The surface this nanobody covers, on a nucleotide modification associated domain-containing protein from Leminorella grimontii, is a group of strands and their neighbouring loops. The strands mix aromatic and charged side chains, while the loops offer acidic residues and a hydrophobic patch.

Target sequence: MSLASYDQPDLQPFSFPAGWYIRSNRFTTLNPEALGPSDWEKPLFLFEDIAQFEFLTNGDRWTIDVGYYPEDSPEGAFGCYLIKNVDWQEPEDEFRSRSQPEAAKKIQLWIDRISGEK

Starting nanobody: DVQLVESGGGLVQPGGSLRLSCAASGDSISNYDMGWYRQAPGKQRELVATITVEGNIYYADSVKGRFTISRDNAKNTVYLQMNSLRPEDTAVYYCNALLVGFRSNRQSYWGQGTLVTVSS

Co-folded model of the target and the binder:
Amino acid sequence: MSLASYDQPDLQPFSFPAGWYIRSNRFTTLNPEALGPSDWEKPLFLFEDIAQFEFLTNGDRWTIDVGYYPEDSPEGAFGCYLIKNVDWQEPEDEFRSRSQPEAAKKIQLWIDRISGEK
Amino acid sequence: DVQLVESGGGLVQPGGSLRLSCAASGDSISNYDMGWYRQAPGKQRELVATITVEGNIYYADSVKGRFTISRDNAKNTVYLQMNSLRPEDTAVYYCNALLVGFRSNRQSYWGQGTLVTVSS
Repeated sequence: MSLASYDQPDLQPFSFPAGWYIRSNRFTTLNPEALGPSDWEKPLFLFEDIAQFEFLTNGDRWTIDVGYYPEDSPEGAFGCYLIKNVDWQEPEDEFRSRSQPEAAKKIQLWIDRISGEK
Repeated sequence: DVQLVESGGGLVQPGGSLRLSCAASGDSISNYDMGWYRQAPGKQRELVATITVEGNIYYADSVKGRFTISRDNAKNTVYLQMNSLRPEDTAVYYCNALLVGFRSNRQSYWGQGTLVTVSS
């Protein structure tokens, strides 16, 4: 995050074993579930393209894709997707939550699981 | 939509080389992660190599050091240089284009494949 953005939370501190490539990461500790109505009147940067993390193992390319749907909306939620290779229409797993801690926990579980596959 | 046509497959002896090409039409490959996959009879399709829009390159462990993927956006073409070929490289090789973007925008397209046979 930019130093000029005092009100923006820090990035979520995920644990990445060696071999992970961070294609993009704007997944902060901002928790939509904890926000009040006035917080939604300003830009929160909860976009559909929050983060993509990639790992190659056993001849497969794994992608964790994270967005917020609909963008910057109080009715929205994080959409988290675990993608094998190019099968974006049939994710291996998916998780939807307005809770940043729940989304972060699920994402870290995926990182750990994929990293441990032989 | 993008359409992909592979070429360059054929019969080659072990230790030989082939260069596959994937010509794209209907859209520019500059907006796609490009990749090569292969499928041997009775097996699942597997990743061989991919090159992202950003230029990051991934190889399957089984081909690392022997195969090289490259892209030429100006010619709308992706290549796979295959050196030191082995019988276990025998497969139909498919080109894939994966549109970069959000989850809802990421569509992939496949070519019809080109057969590579490595046999003495």

Residues are numbered sequentially along each chain, not by an antibody scheme. All structures and outcomes here are computed predictions, not laboratory measurements.

At the start, the binder's CDR1 and CDR2 loops face the strands, where its Asp33 and Glu54 form salt bridges with target Arg23. Its CDR3 and framework gather around target Val86 and Trp88. Each mutant is built on, and compared with, the best design so far, and its mutations are discarded unless stated otherwise.

Judged against the starting design, the p.Gly101Asp mutant's predicted hold on the target is much looser. This CDR3 glycine only grazes target Gln52, and with aspartate no reliable pose emerges. The loop may need glycine's flexibility, or tolerate a charge poorly.

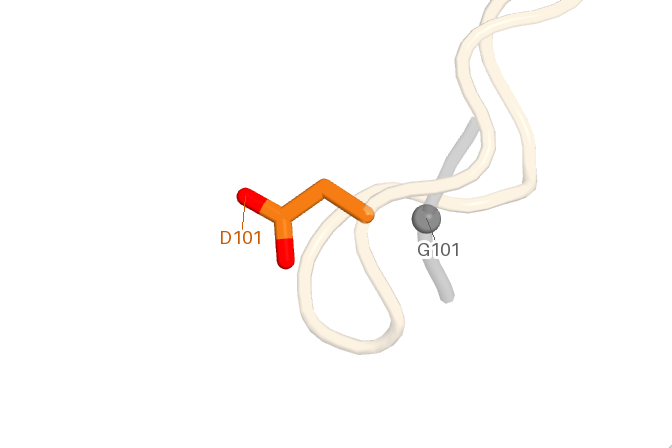
The site of p.Gly101Asp, with no target residue near enough to draw; close-ups show old side chains in gray, new ones in orange and target residues in blue. Throughout, dashed lines are the polar contacts of just the one model drawn; the description keeps to bonds found in a majority of the models.

If p.Glu54Ile/p.Ser108Trp is introduced, binding is predicted to weaken greatly. Isoleucine cannot keep the CDR2 salt bridge to target Arg23, and tryptophan puts a large ring where a small CDR3 serine rests on target Val86. The pose is uncertain, and either change could be responsible.

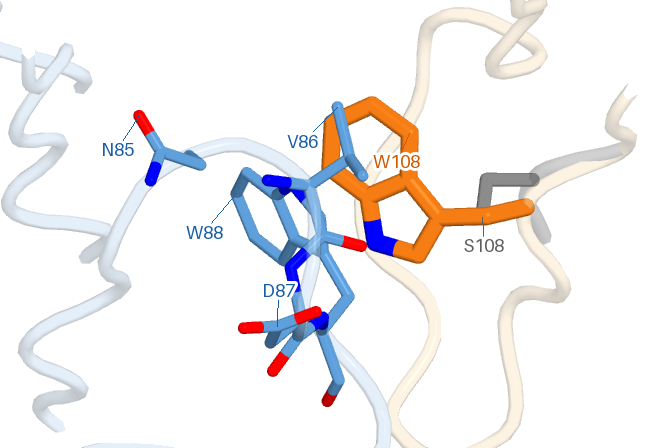
The p.Ser108Trp mutation, laid onto the earlier design's pose, with target Asn85, Val86, Asp87 and Trp88.

The mutation p.Tyr58Gly yields a binder expected to grip the target more firmly. This CDR2 tyrosine hydrogen-bonds to the target's Glu54, whereas glycine merely brushes target Leu56. However, the binder's own Glu54 gains a hydrogen bond to target Tyr21, suggesting that removing the ring lets the loop settle better. This mutant becomes the best design so far.

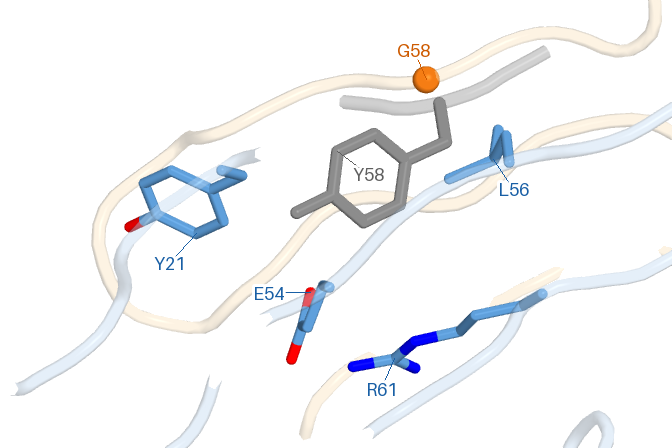
The p.Tyr58Gly mutation with target Tyr21, Glu54, Leu56 and Arg61.

Against that design, the p.Glu54Val mutant's modelled hold is far looser. The binder's glutamate hydrogen-bonds to target Tyr21 and both lies against and pairs with target Arg23; valine scarcely reaches Tyr21. Binder Thr52 also leaves Arg23. The carboxylate probably anchors CDR2 in a way a short hydrocarbon cannot.

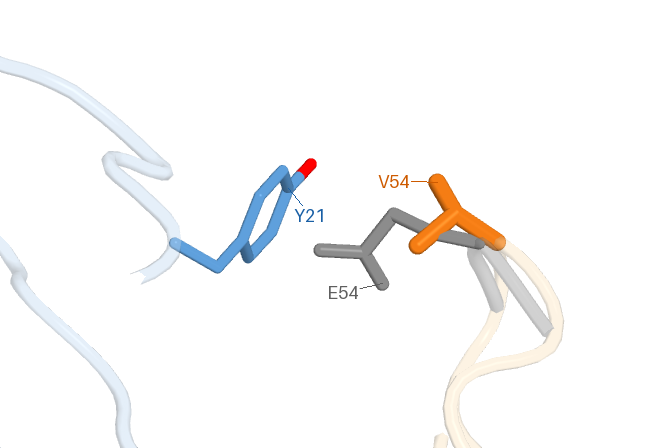
The p.Glu54Val mutation with target Tyr21, the old binder laid onto the new pose.

With p.Asp33Glu/p.Gly58Ser, predicted binding weakens sharply. The longer acid keeps its salt bridges to target Arg23 and Arg61, and serine, like glycine, only skims target Leu56. Yet the pose shifts, and binder Leu47 and Thr52 lose packing. New polar contacts from CDR3 apparently do not compensate.

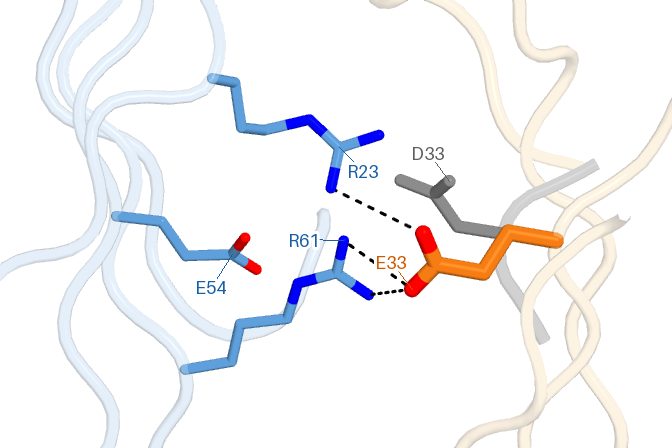
The p.Asp33Glu mutation with target Arg23, Glu54 and Arg61.

The mutation p.Gly101His gives a binder predicted to grip less firmly. In the best design so far, the glycine backbone hydrogen-bonds to target Gln52, while histidine finds no stable partner. Neighbouring binder Phe102 and Arg103 lose packing on target Glu48 and Tyr81 respectively, as though a side chain here distorts the loop.

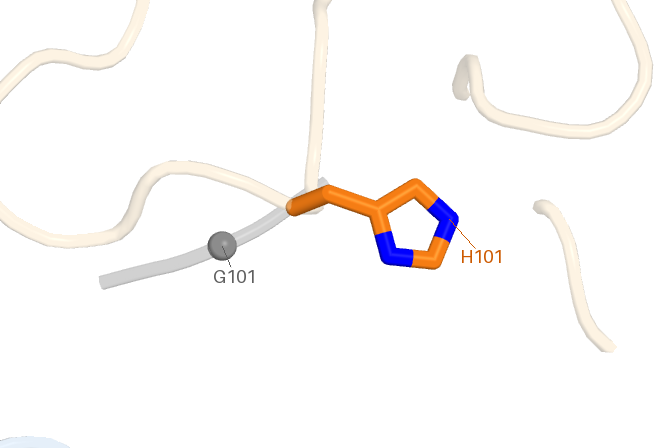
The site of p.Gly101His, with no target residue near enough to draw.

The p.Glu54Pro/p.Val100Ile mutant's computed hold is much looser. Proline removes the carboxylate serving target Tyr21 and Arg23 and constrains the backbone, while isoleuc­ine enlarges a CDR3 residue that hardly meets Arg23. No dependable pose results. Losing the glutamate is a plausible cause, though it is not isolated here.

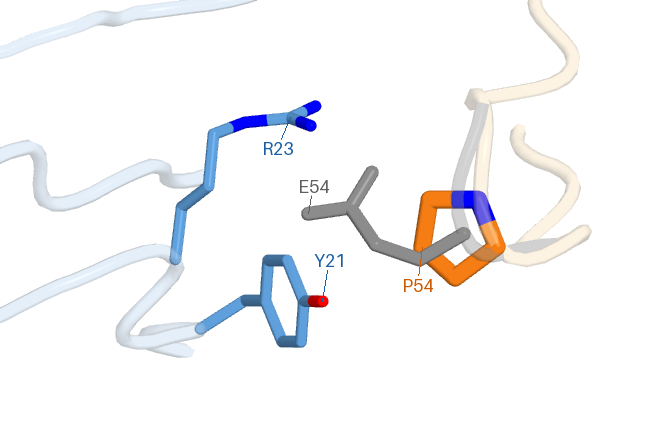
The p.Glu54Pro mutation with target Tyr21 and Arg23.

If p.Tyr59Phe/p.Arg106Ile is introduced, binding is expected to weaken. Either ring at CDR2 position 59 makes only glancing contact with target Leu56. In CDR3, isoleucine still packs against target Trp88 and removes a positive charge near target Arg23 and Arg61. That might seem helpful, but binder Gly101 loses its bond to Gln52 and binder Arg103 leaves target Pro91.

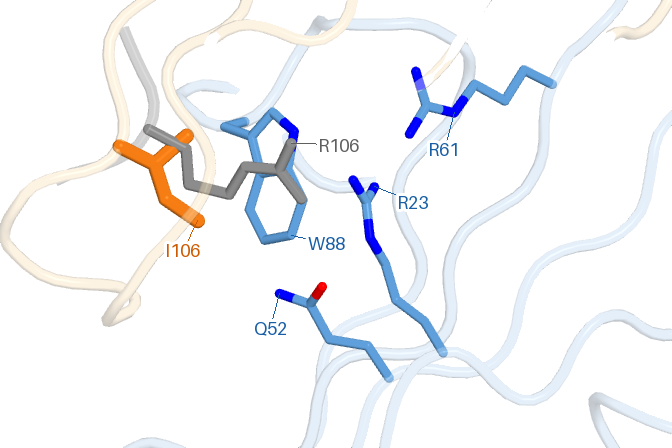
The p.Arg106Ile mutation with target Arg23, Gln52, Arg61 and Trp88.

The pair p.Asp33Glu/p.Asn56Ile yields a far weaker predicted grip. Isoleucine rests on target Tyr21 as asparagine does, but Glu33 pairs only with target Arg61, giving up Arg23. Binder Glu54 also loses its bond to Tyr21. The longer acid may fit poorly, although neither mutation is tested alone.

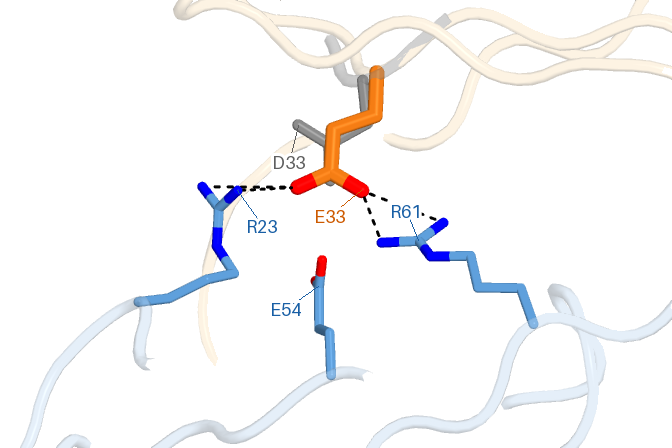
The p.Asp33Glu mutation with target Arg23, Glu54 and Arg61.

Judged against the best design so far, the p.Val100Pro/p.Gly101Ala mutant's predicted hold is much looser. Proline stays marginal to target Arg23, alanine loses the backbone bond to target Gln52, and binder Arg103 no longer packs against target Trp88 or Pro91. Both substitutions restrict the backbone, which may keep CDR3 from fitting.

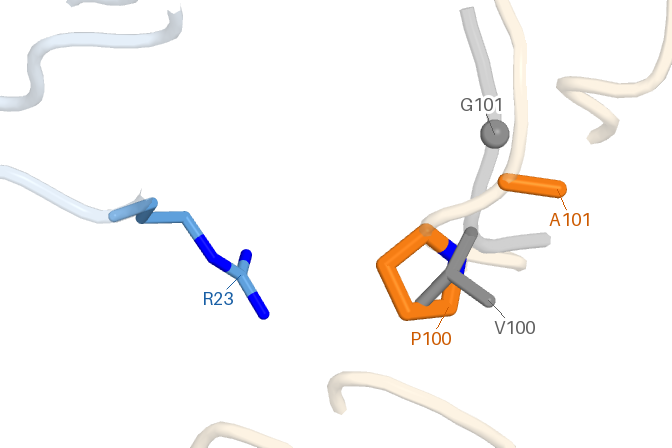
The p.Val100Pro/p.Gly101Ala mutations with target Arg23.

With p.Asn56Lys/p.Arg106Ile, modelled binding weakens. Lysine keeps the contact with target Tyr21, while Ile106 lies against target Trp88 and makes a backbone hydrogen bond to target Gln89. As in the earlier Ile106 mutant, the binder's Gly101 bond to Gln52 and Arg103 contact with Pro91 disappear, hinting that Arg106 helps shape CDR3.

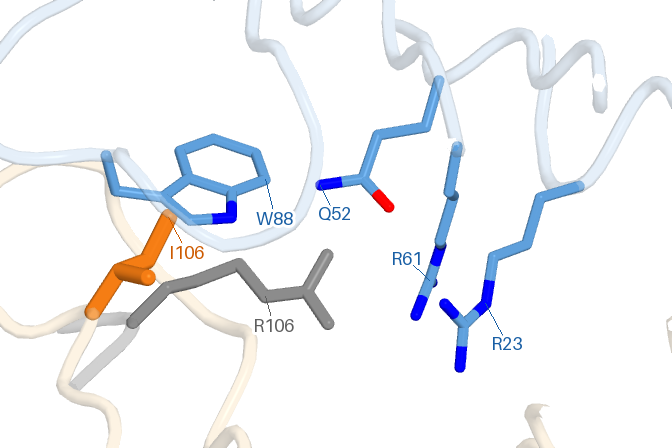
The p.Arg106Ile mutation with target Arg23, Gln52, Arg61 and Trp88.

The pair p.Thr52His/p.Arg103Gln yields a binder predicted to grip more firmly. Where threonine touches only target Arg23, histidine packs against target Tyr21, Arg23 and Glu54 and hydrogen-bonds to that glutamate. Gln103 gives up target Pro91 but keeps arginine's packing on Tyr81 and Trp88 and its bond to the Trp88 backbone. Binder Asp33 loses its salt bridge to target Arg61, but also its unfavorable closeness to target Glu54. The polar ring's fuller fit may explain the gain, though the mutations cannot be credited separately. Both join Gly58 in the best design so far.

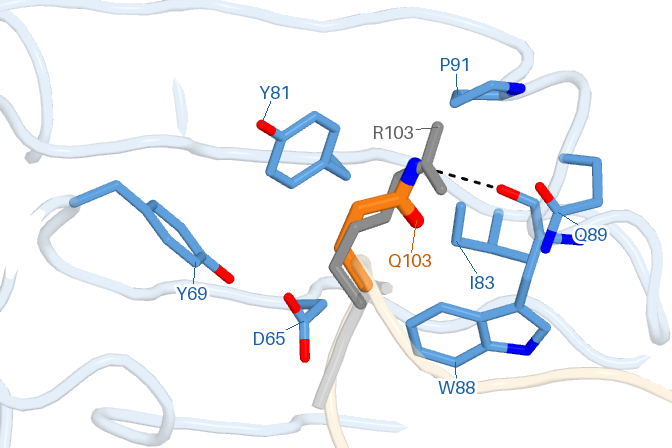
The p.Arg103Gln mutation with target Asp65, Tyr69, Tyr81, Ile83, Trp88, Gln89 and Pro91.

Against this design, the p.Leu98Tyr mutant's expected hold is far looser. The CDR3 leucine touches both target Val86 and Trp88, whereas tyrosine keeps only Trp88. Binder Tyr37 also leaves Val86, and binder Gly101 and Gln103 lose hydrogen bonds. Despite added salt bridges elsewhere, the ring seems too bulky for this patch.

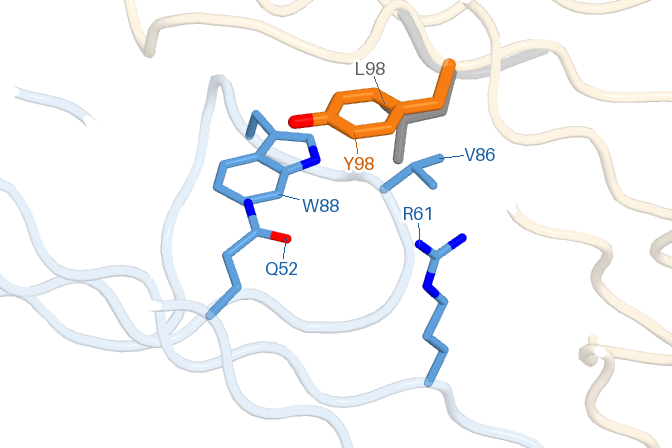
The p.Leu98Tyr mutation with target Gln52, Arg61, Val86 and Trp88.

If p.Tyr59Phe is introduced alone, predicted binding stays about the same. Both rings just graze target Leu56, so the hydroxyl appears dispensable. This points to Ile106 as the likelier problem in the earlier pairing, although the background differs. Tyr59 is retained.

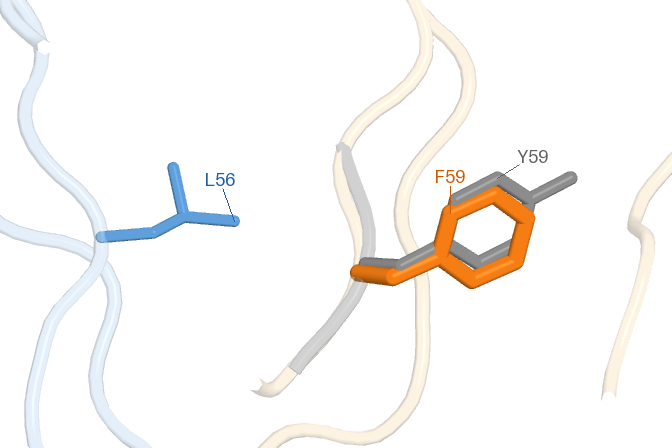
The p.Tyr59Phe mutation with target Leu56.

The pair p.Thr50Pro/p.Asn96His gives a much weaker computed grip. In CDR2, proline contacts target Leu56 in place of threonine's partner, Arg61. In CDR3, histidine still touches target Val86, but binder Leu98 and Ser108 lose that residue, and binder Leu47 leaves target Asp60. The larger side chain may crowd its neighbours away.

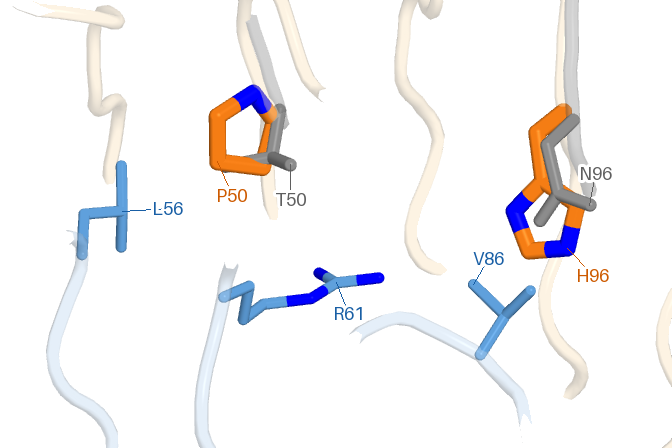
The p.Thr50Pro/p.Asn96His mutations with target Leu56, Arg61 and Val86.

The p.Asn96His/p.Phe102Tyr mutant's predicted hold is far looser. Tyrosine packs against target Glu48 and Asp49 as phenylalanine does, and histidine remains on Val86. The same Leu47, Leu98 and Ser108 contacts vanish as in the previous mutant, which implicates the shared His96 without proving it responsible.

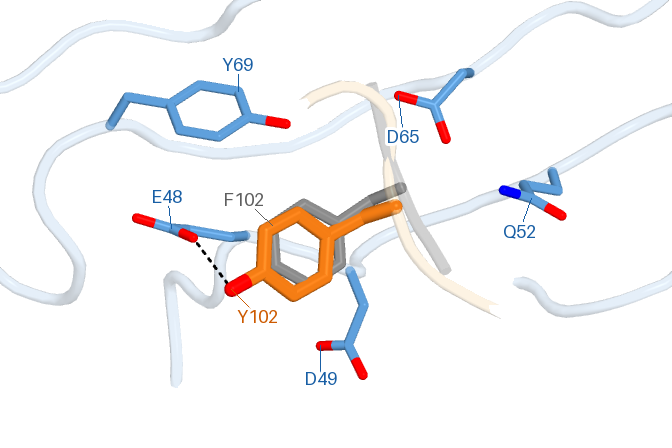
The p.Phe102Tyr mutation with target Glu48, Asp49, Gln52, Asp65 and Tyr69.

With p.Arg106Trp, binding is expected to weaken. In the best design so far, this arginine hydrogen-bonds to target Gln52 and, through its backbone, to target Gln89. Tryptophan keeps only the packing on Trp88, and binder Tyr37 and Asn96 leave Val86. A flexible polar side chain apparently suits this position, despite the nearby positive charge of target Arg23.

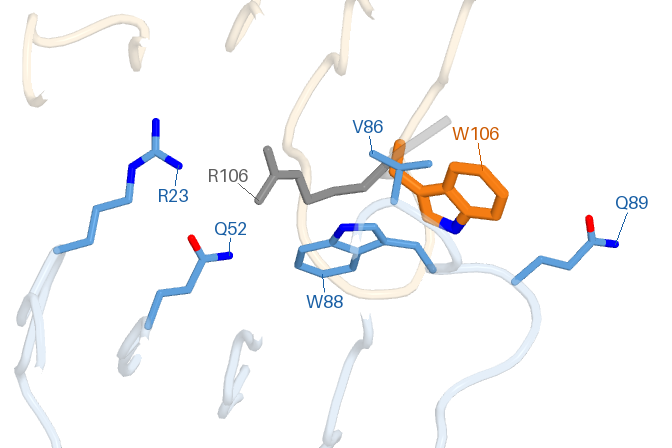
The p.Arg106Trp mutation with target Arg23, Gln52, Val86, Trp88 and Gln89.

The pair p.Glu54Thr/p.Tyr59Arg yields a binder predicted to grip much less firmly. Threonine loses the salt bridge to target Arg23 and the hydrogen bond to Tyr21, and binder His52 also leaves Arg23. Arg59 remains peripheral to target Leu56. The result resembles that with Val54, suggesting that a small polar group cannot replace the carboxylate.

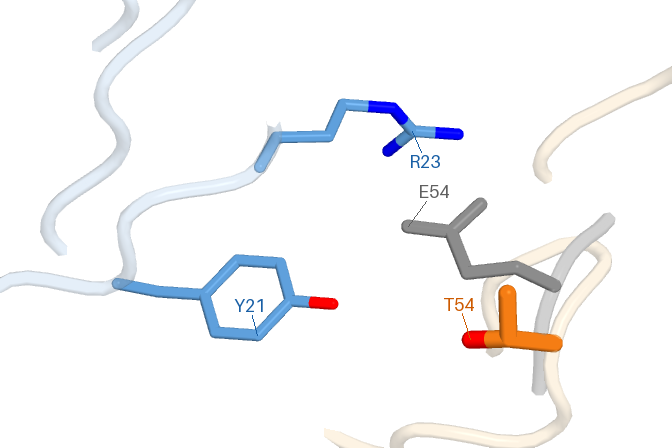
The p.Glu54Thr mutation with target Tyr21 and Arg23.

The best design overall is p.Thr52His/p.Tyr58Gly/p.Arg103Gln, with a confidently modelled interface and far better predicted binding than the start.

Final nanobody: DVQLVESGGGLVQPGGSLRLSCAASGDSISNYDMGWYRQAPGKQRELVATIHVEGNIGYADSVKGRFTISRDNAKNTVYLQMNSLRPEDTAVYYCNALLVGFQSNRQSYWGQGTLVTVSS

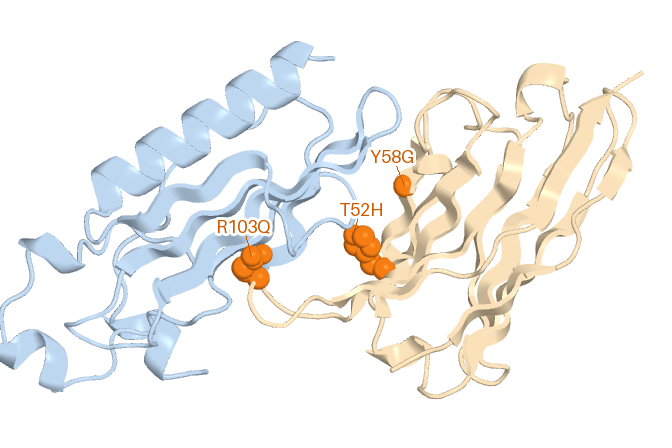
The final complex, with the target in pale blue, the binder in pale orange and side chains that differ from the start as orange spheres.

On the strands, the predictions favor acids facing target Arg23: aspartate at binder position 33 and, most clearly, glutamate at 54, which also bonds to target Tyr21. They favor glycine over tyrosine at 58, and histidine at 52 together with glutamine at 103. Around target Val86 and Trp88, they favor modest side chains, leucine at 98 and probably asparagine at 96, flanked by framework Tyr37 and Trp110. In the rest of CDR3, they favor glycine at 101 and arginine at 106, both bonding to target Gln52, while the hydroxyl at CDR2 position 59 matters little. The changes to avoid, on these predictions, are removing the charge at 54, adding a side chain at 101, making 106 hydrophobic and crowding target Val86 with larger rings.